Mutating a nanobody against a GntR-family regulator

The target is a GntR-family transcriptional regulator from Micrococcales, or possibly one domain of it: MAARDRSARDTAYLALRSQIMTMRVAPGEKVNEVELAKGIGASRTPVREALSQLAAEGLIVMGRGGGYYVAGIDIAECRSLFEALLLVARSTARLLIANAPDEKLHLLHEATERFDEAVEAFDPALISQRNYELHTLECRLGGNSYITMLGERVHSHAQRLAFMSFSAAGKFGHPDLSTYYGSVCDDHWDQLQAIERRDLETAERIAVRHVQLFRSRVIDYFSTDALADIDLGGFPTGG

The starting binder is a nanobody: EVQLVESGGGVVQPGGSLRLSCVASRIDFSLATMAWYRQTPGNQRDWLATINPKGITQYADSVKGRFTVSRDNAKNTVYLQMNSLRPEDTALYYCRDRKSPYWGQGTLVTVSS

The predicted pose of the binder on its target:
């Protein structure tokens, strides 16, 4: 009983997380628990347990009427996310240099190669997922469980925002996404090399540059891709 | 230590072509992901193109259709064929193995009448 329920809970968690991360369930949208349970062939109990776990991660919120909703995305939330990303990225760089043993750095090398493979495939969902996997691995190898917990939460929210910023580019082509992805790949390898050398000043500078690169992508998304479909006629301009 | 020697730079007129070469030593070149960059004074190096061990290429939008990266594993050499050159392509050009921290001296390309 319990082992089968844990397997069904894990399946529900992964399925719903994937839907959130790829915008198949949009920010602010109510989760259809019955349809999700039917889709995975499970009862509603493992689905509710998965929703509870996603709520603990901040990806799901409970509405006043008892429903579960995908957490929203807005400008203030993005600003808070980037402030937290910067602190996590800098802290993680310091912890990796202080604590990660040389014999474990091959794990970062492998995760970095898997990210590059996603870029080669030009698959935005896979790119955002492999980026999450790389950066949460960095947090774990830093050896501080509190920073890891914060980092996993922050990078989950970054994964969703990254996919959103990539997916909307399809309606106007993909100007500069190849350049953006190439620059991200370079940052990942430059960071790993700084960590391998235990060069803290360089590792911290790259961590800052890397977050700024992502922030610039998101700013471009909001100023270009997200507003392209919005009818601004009739809006007060002074307001 | 990895050593990288770029060559083939020079002065060309707008619309002209150049082929840059980069010989890499003390690496397993057949397994390397080789990349080209350029740098203007006062700016960071800009990524331009990559070619992985399987020959898969990627290009920055600013050079797509004008530049072609290729490799010759027998000679440990990566090439950048640059066509339809513009004055804004004037820069110091570098190659490297993306997975390695080493840089060469670069080769200067000047596009001017």
């Amino acid at each position: 009983m319990a082992a089968r329920d844990r397997s069904a809970r894990d399946t529900a968690y992964l399925a719903l997380r994937s839907q959130i991360m790829t915008m198949r369930v949009a920010p602010g949208e109510k989760v259809n628990e019955v349809e999700l349970a039917k889709g995975i062939g499970a009862s509603r109990t493992p689905v509710r347990e998965a929703l509870s776990q996603l709520a603990a991660e901040g990806l799901i919120v409970m509405g006043r009427g008892g429903g579960y909703y995908v957490a929203g995305i807005d400008i203030a939330e993005c600003r808070s996310l980037f402030e937290a990303l910067l602190l996590v990225a800098r802290s993680t760089a310091r912890l990796l240099i202080a604590n990660a043993p040389d014999e474990k750095l091959h794990l970062l090398h492998e995760a970095t190669e898997r990210f590059d493979e996603a870029v080669e495939a030009f698959d935005p969902a896979l790119i955002s997922q492999r980026n999450y996997e790389l950066h949460t691995l960095e947090c774990r190898l830093g050896g501080n469980s509190y920073i890891t917990m914060l980092g996993e939460r922050v990078h989950s929210h970054a994964q969703r925002l990254a996919f959103m910023s990539f997916s909307a580019a399809g309606k106007f082509g993909h100007p500069d996404l190849s350049t953006y992805y190439g620059s991200v790949c370079d940052d990942h390898w430059d960071q790993l090399q700084a960590i391998e050398r235990r060069d803290l000043e360089t590792a911290e500078r790259i961590a800052v540059r890397h977050v700024q690169l992502f922030r610039s992508r998101v700013i471009d998304y909001f100023s270009t891709d997200a507003l392209a479909d919005i009818d601004l006629g009739g809006f007060p301009t002074g307001g | 230590e990895v050593q990288l020697v770029e060559s083939g730079g020079g002065v060309v007129q707008p619309g002209g072509s150049l082929r840059l070469s980069c010989v890499a030593s003390r690496i397993d070149f057949s397994l390397a992901t080789m990349a080209w960059y350029r740098q203007t004074p006062g700016n960071q190096r800009d990524w331009l193109a990559t070619i992985n061990p399987k020959g898969i290429t990627q290009y920055a939008d600013s050079v797509k259709g004008r530049f072609t990266v290729s490799r010759d594993n027998a000679k440990n050499t990566v090439y950048l064929q640059m066509n339809s050159l513009r004055p804004e392509d004037t820069a110091l050009y570098y190659c490297r193995d993306r997975k390695s921290p080493y840089w060469g001296q670069g080769t200067l390309v000047t596009v001017s009448s």

The site on the target is mostly helical, spanning H109 to E120 and S178 to R197, with a loop at P175 to L177. It is rich in acidic residues, and the nanobody meets it with CDR2, CDR3 and part of its framework. Numbering runs sequentially along each chain, not by an antibody scheme. The structures and binding effects here, however plausible, are computed and have not been measured.

1. What's the predicted effect of R98K on binding? Strongly negative. The binder's R98, in CDR3, forms a salt bridge with the target's D186, lies against C185 and W189, and hydrogen-bonds to Q193 through its backbone. With lysine, no reliable complex emerges. The charge is unchanged, so arginine's broad, flat tip probably matters too.

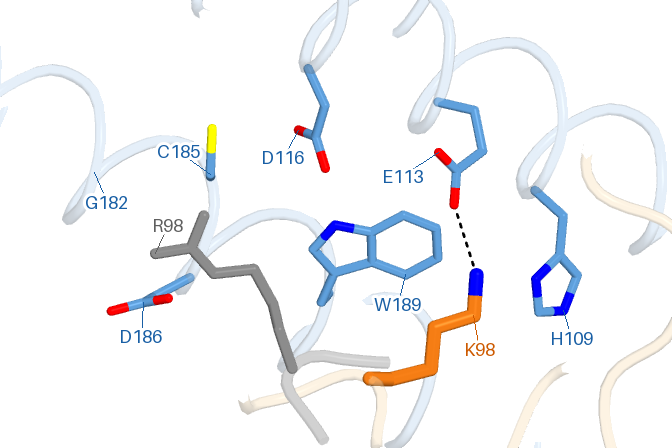
R98K, with the old side chain in gray, the new one in orange and target residues, including C185, D186 and W189, in blue. Only one of the repeated predictions is pictured each time, with dashes for its possible hydrogen bonds; only those that persist from model to model count as bonds in the text.

2. Following P101V, how does the binder compare with the best design so far? It is predicted to bind worse. Valine rests against the target's Q193 just as this CDR3 proline does, and the binder's Q58 gains a hydrogen bond to the target's V119 backbone. These contacts don't explain the loss.

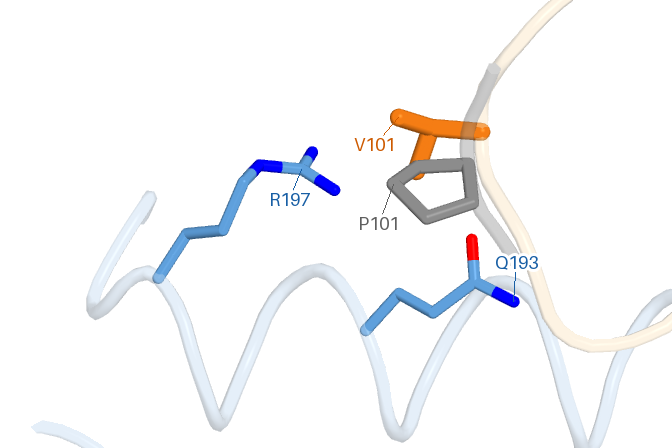
P101V beside the target's Q193 and R197.

3. After R96E, does predicted binding go down? Yes, sharply. The binder's R96, in CDR3, makes salt bridges with the target's D186 and D190. Glutamate would bring a negative charge to that acidic pair, and the likely repulsion may be why the nanobody finds no convincing placement.

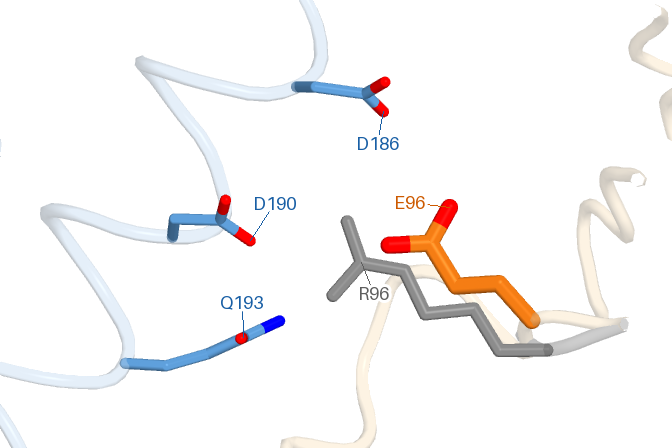
R96E laid onto the earlier design's pose, near the target's D186, D190 and Q193.

4. What does N52S do to modelled binding? Weakens it. In CDR2, N52 hydrogen-bonds to the target's E120, while serine, probably too short, only grazes it. The binder's Q58 picks up a hydrogen bond to the target's V119 backbone, apparently without making up the difference.

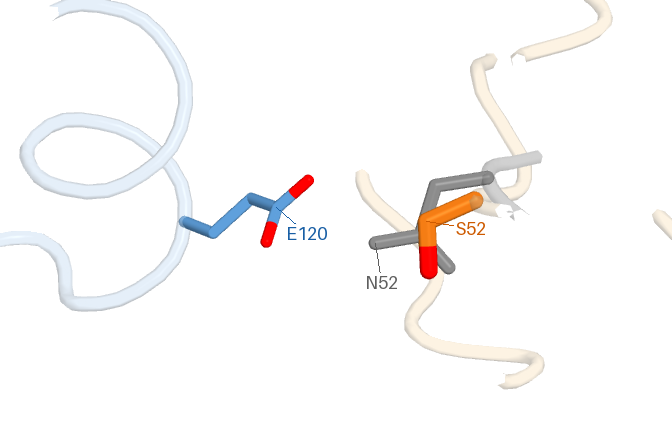
N52S beside the target's E120.

5. With Q58F, how does the binder stand against the best design so far? Its predicted binding is far worse. Q58, in CDR2, only brushes the target's V119 and E120, yet phenylalanine leaves no dependable pose. Perhaps the ring is too bulky here, or the position needs a side chain able to hydrogen-bond.

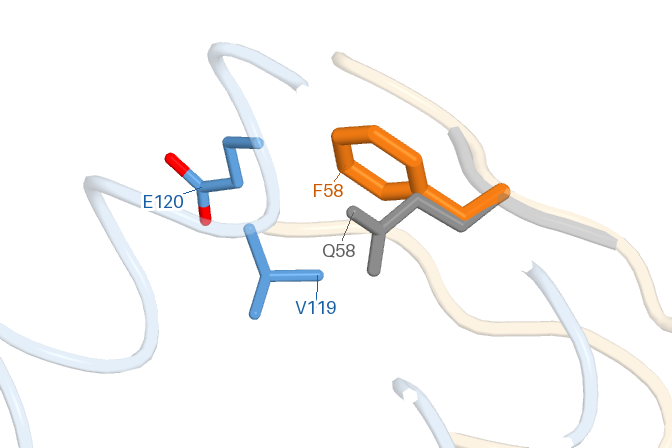
Q58F laid onto the earlier design's pose, near the target's V119 and E120.

6. Does I56L lower predicted binding? Yes, by a lot. The CDR2 isoleucine hardly reaches the target's E120, whereas leucine packs against it. That looks like a gain, so the contacts offer no reason for the drop.

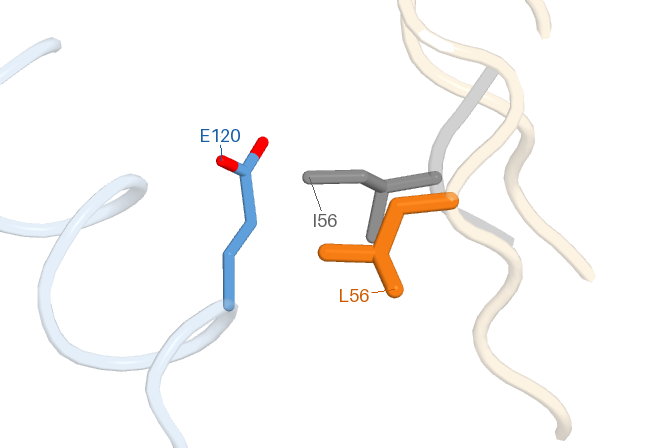
I56L beside the target's E120.

7. What's the computed effect of R96N? Strongly negative. Asparagine is short and neutral, unable to replace arginine's salt bridges to the target's D186 and D190, and no credible complex forms. Taken with R96E, this suggests that avoiding repulsion is not enough: the position seems to need a long, positive side chain.

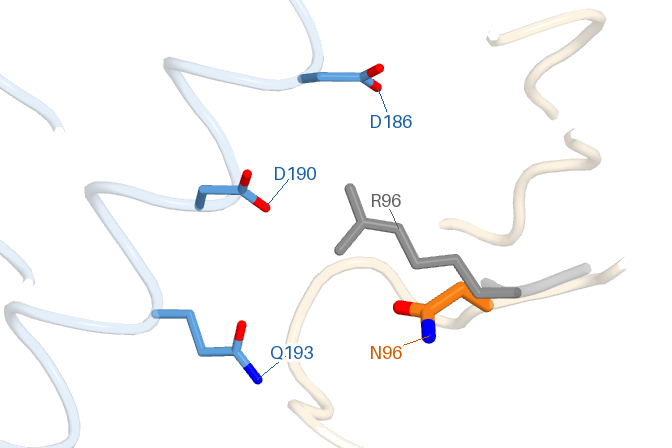
R96N near the target's D186, D190 and Q193.

8. Following P101F, how does the binder compare with the best design so far? It is predicted to bind comparably. Phenylalanine keeps proline's contact with the target's Q193, reaches R197 as well, and adds a hydrogen bond from its backbone to Q193. The extra contacts bring no clear benefit, and the mutation is not kept.

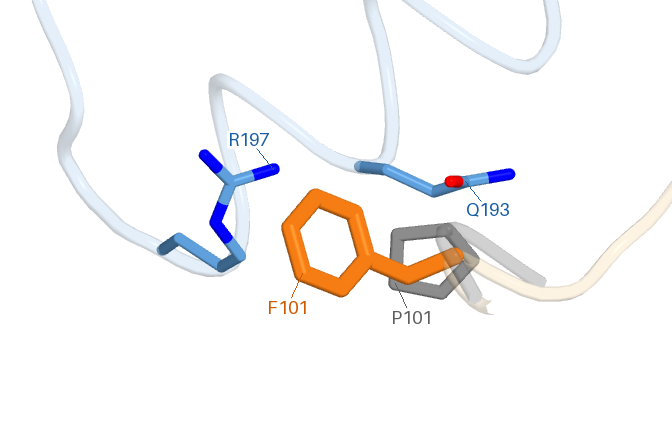
P101F beside the target's Q193 and R197.

9. After R98D, does expected binding fall? Yes, steeply. Aspartate would face the target's D186 with a like charge where arginine makes a salt bridge, and is probably too short to cover C185 and W189. As with lysine, the pose becomes uncertain, which points to a need for both arginine's charge and its shape.

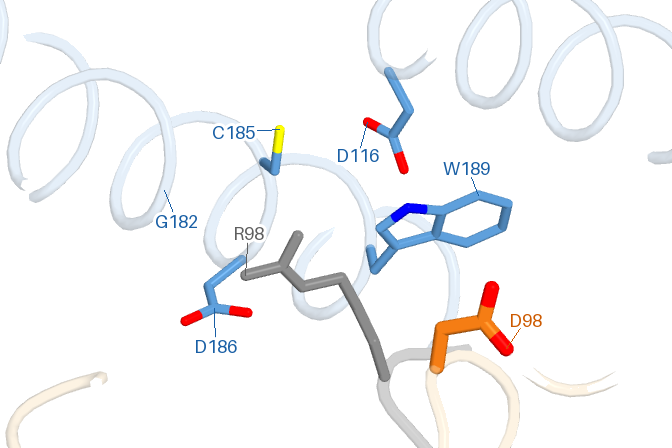
R98D laid onto the earlier design's pose, near the target's C185, D186 and W189.

10. How does K99Y affect predicted binding? Very unfavorably. The binder's K99, in CDR3, pairs with the target's E113, lies along W189 and hydrogen-bonds to Q193 through its backbone. Tyrosine could in principle pack against tryptophan, but it cannot supply the salt bridge, a likely reason that no trustworthy pose appears.

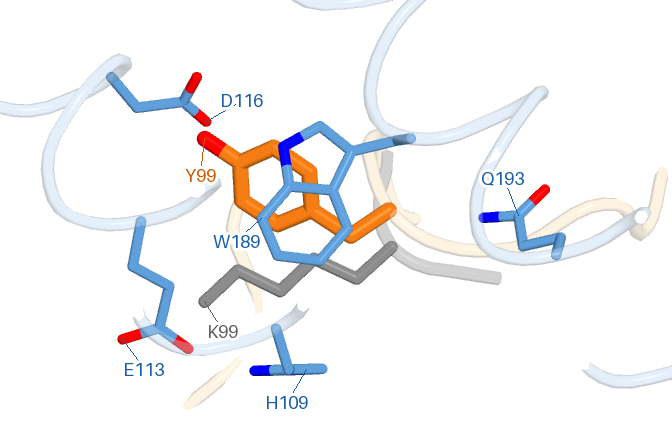
K99Y laid onto the earlier design's pose, near the target's E113, W189 and Q193.

11. With K99T, how does the binder measure up to the best design so far? It is predicted to bind much worse. Threonine has neither lysine's charge for the target's E113 nor its long stem for W189, and the complex is again unresolved. A small neutral residue does no better than a large one, so charge is probably the common factor.

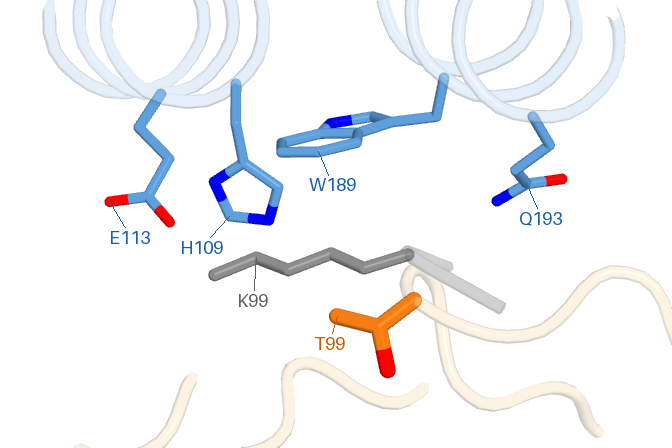
K99T laid onto the earlier design's pose, near the target's E113, W189 and Q193.

12. Does modelled binding go down after K99R? Yes, though less than with tyrosine or threonine. Arginine retains lysine's contacts with the target's E113, W189 and Q193, and the binder's Q58 gains a hydrogen bond to the target's V119 backbone. Positive charge seems to preserve the pose, but the contacts don't reveal why lysine is preferred.

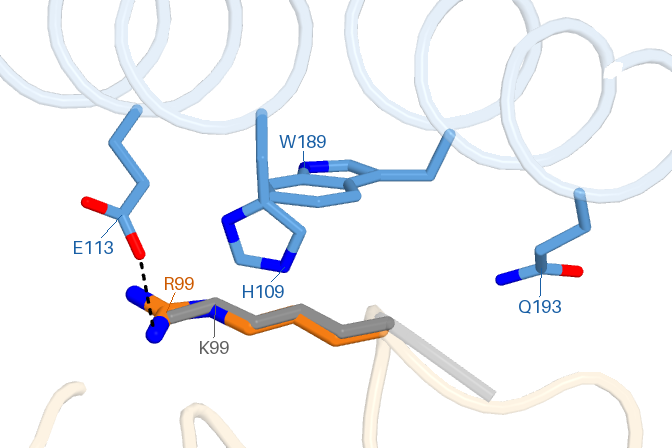
K99R near the target's E113, W189 and Q193.

13. What's the predicted effect of S100T? Positive. Both serine and threonine at this CDR3 position make only glancing contact with the target's Q193, so the interface shows no obvious cause. Threonine's branched side chain might steady the loop. This becomes the best design so far, and T100 carries forward.

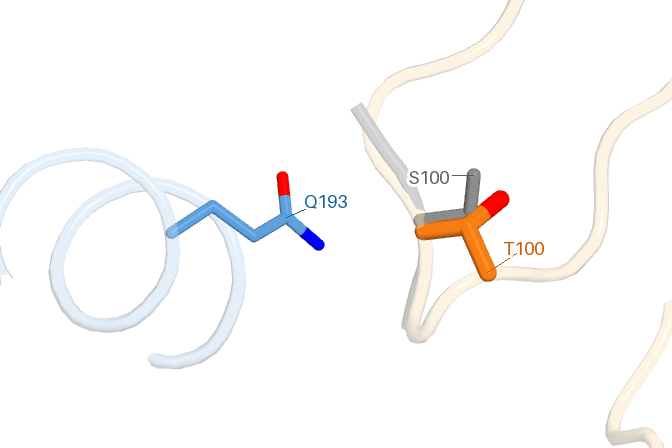
S100T beside the target's Q193.

14. Following P101N, how does the binder compare with the best design so far, which carries T100? It is predicted to bind better, and the mutation is kept. Proline's packing against the target's Q193 gives way to a hydrogen bond from the asparagine's backbone. That bond may help, since valine lacks it and fares worse. But phenylalanine makes it without a gain, so asparagine's smaller polar side chain, or the neighboring T100, may also matter.

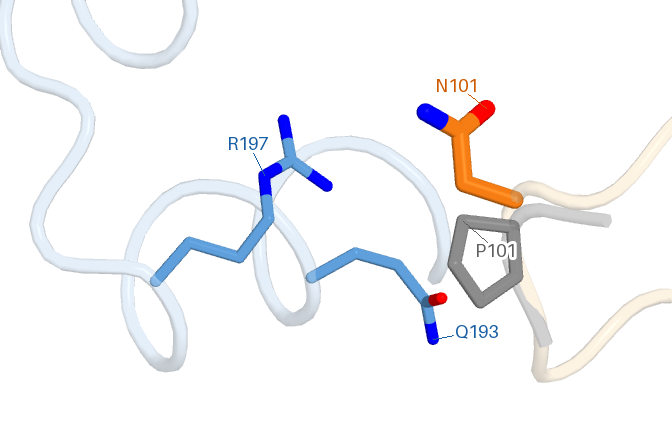
P101N beside the target's Q193 and R197.

The best design overall combines S100T and P101N, with a confidently modelled interface and better predicted binding than the start: EVQLVESGGGVVQPGGSLRLSCVASRIDFSLATMAWYRQTPGNQRDWLATINPKGITQYADSVKGRFTVSRDNAKNTVYLQMNSLRPEDTALYYCRDRKTNYWGQGTLVTVSS

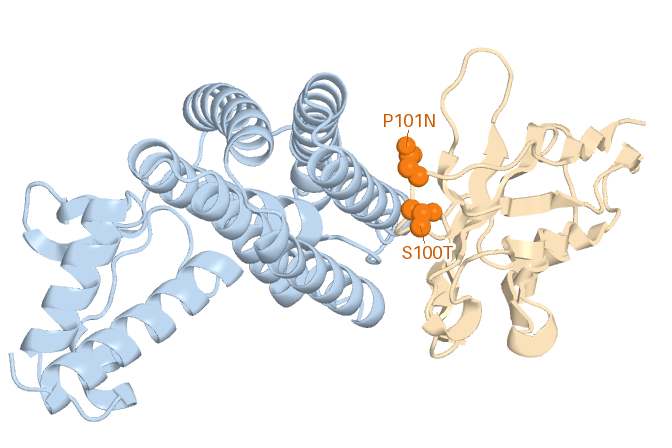
The whole final complex, with the target in pale blue, the binder in pale orange and the side chains that differ from the start as orange spheres.

So what does this target want? Above all, the predictions favor positive CDR3 side chains facing its acidic helices: R96 for the target's D186 and D190, R98 for D186 and the C185 and W189 surface, and K99 for E113 and W189. Neutral or acidic replacements there lose the modelled pose, and even the lysine and arginine swaps at 98 and 99 are unfavorable. Next to the target's Q193, the preferred binder residues are the small, polar T100 and N101, while valine at 101 is best avoided.

In CDR2, the predictions favor keeping N52 and Q58 to hydrogen-bond with the target's E120 and V119 backbone, and I56 to pack against E120. Serine at 52, leucine at 56 and phenylalanine at 58 all lower predicted binding. The framework completes the final interface, though no mutation tests it: the binder's Y37 meets the target's D186, W47 covers T179 and G182, A60 and D61 contact T179, and K64 engages D176 and S178.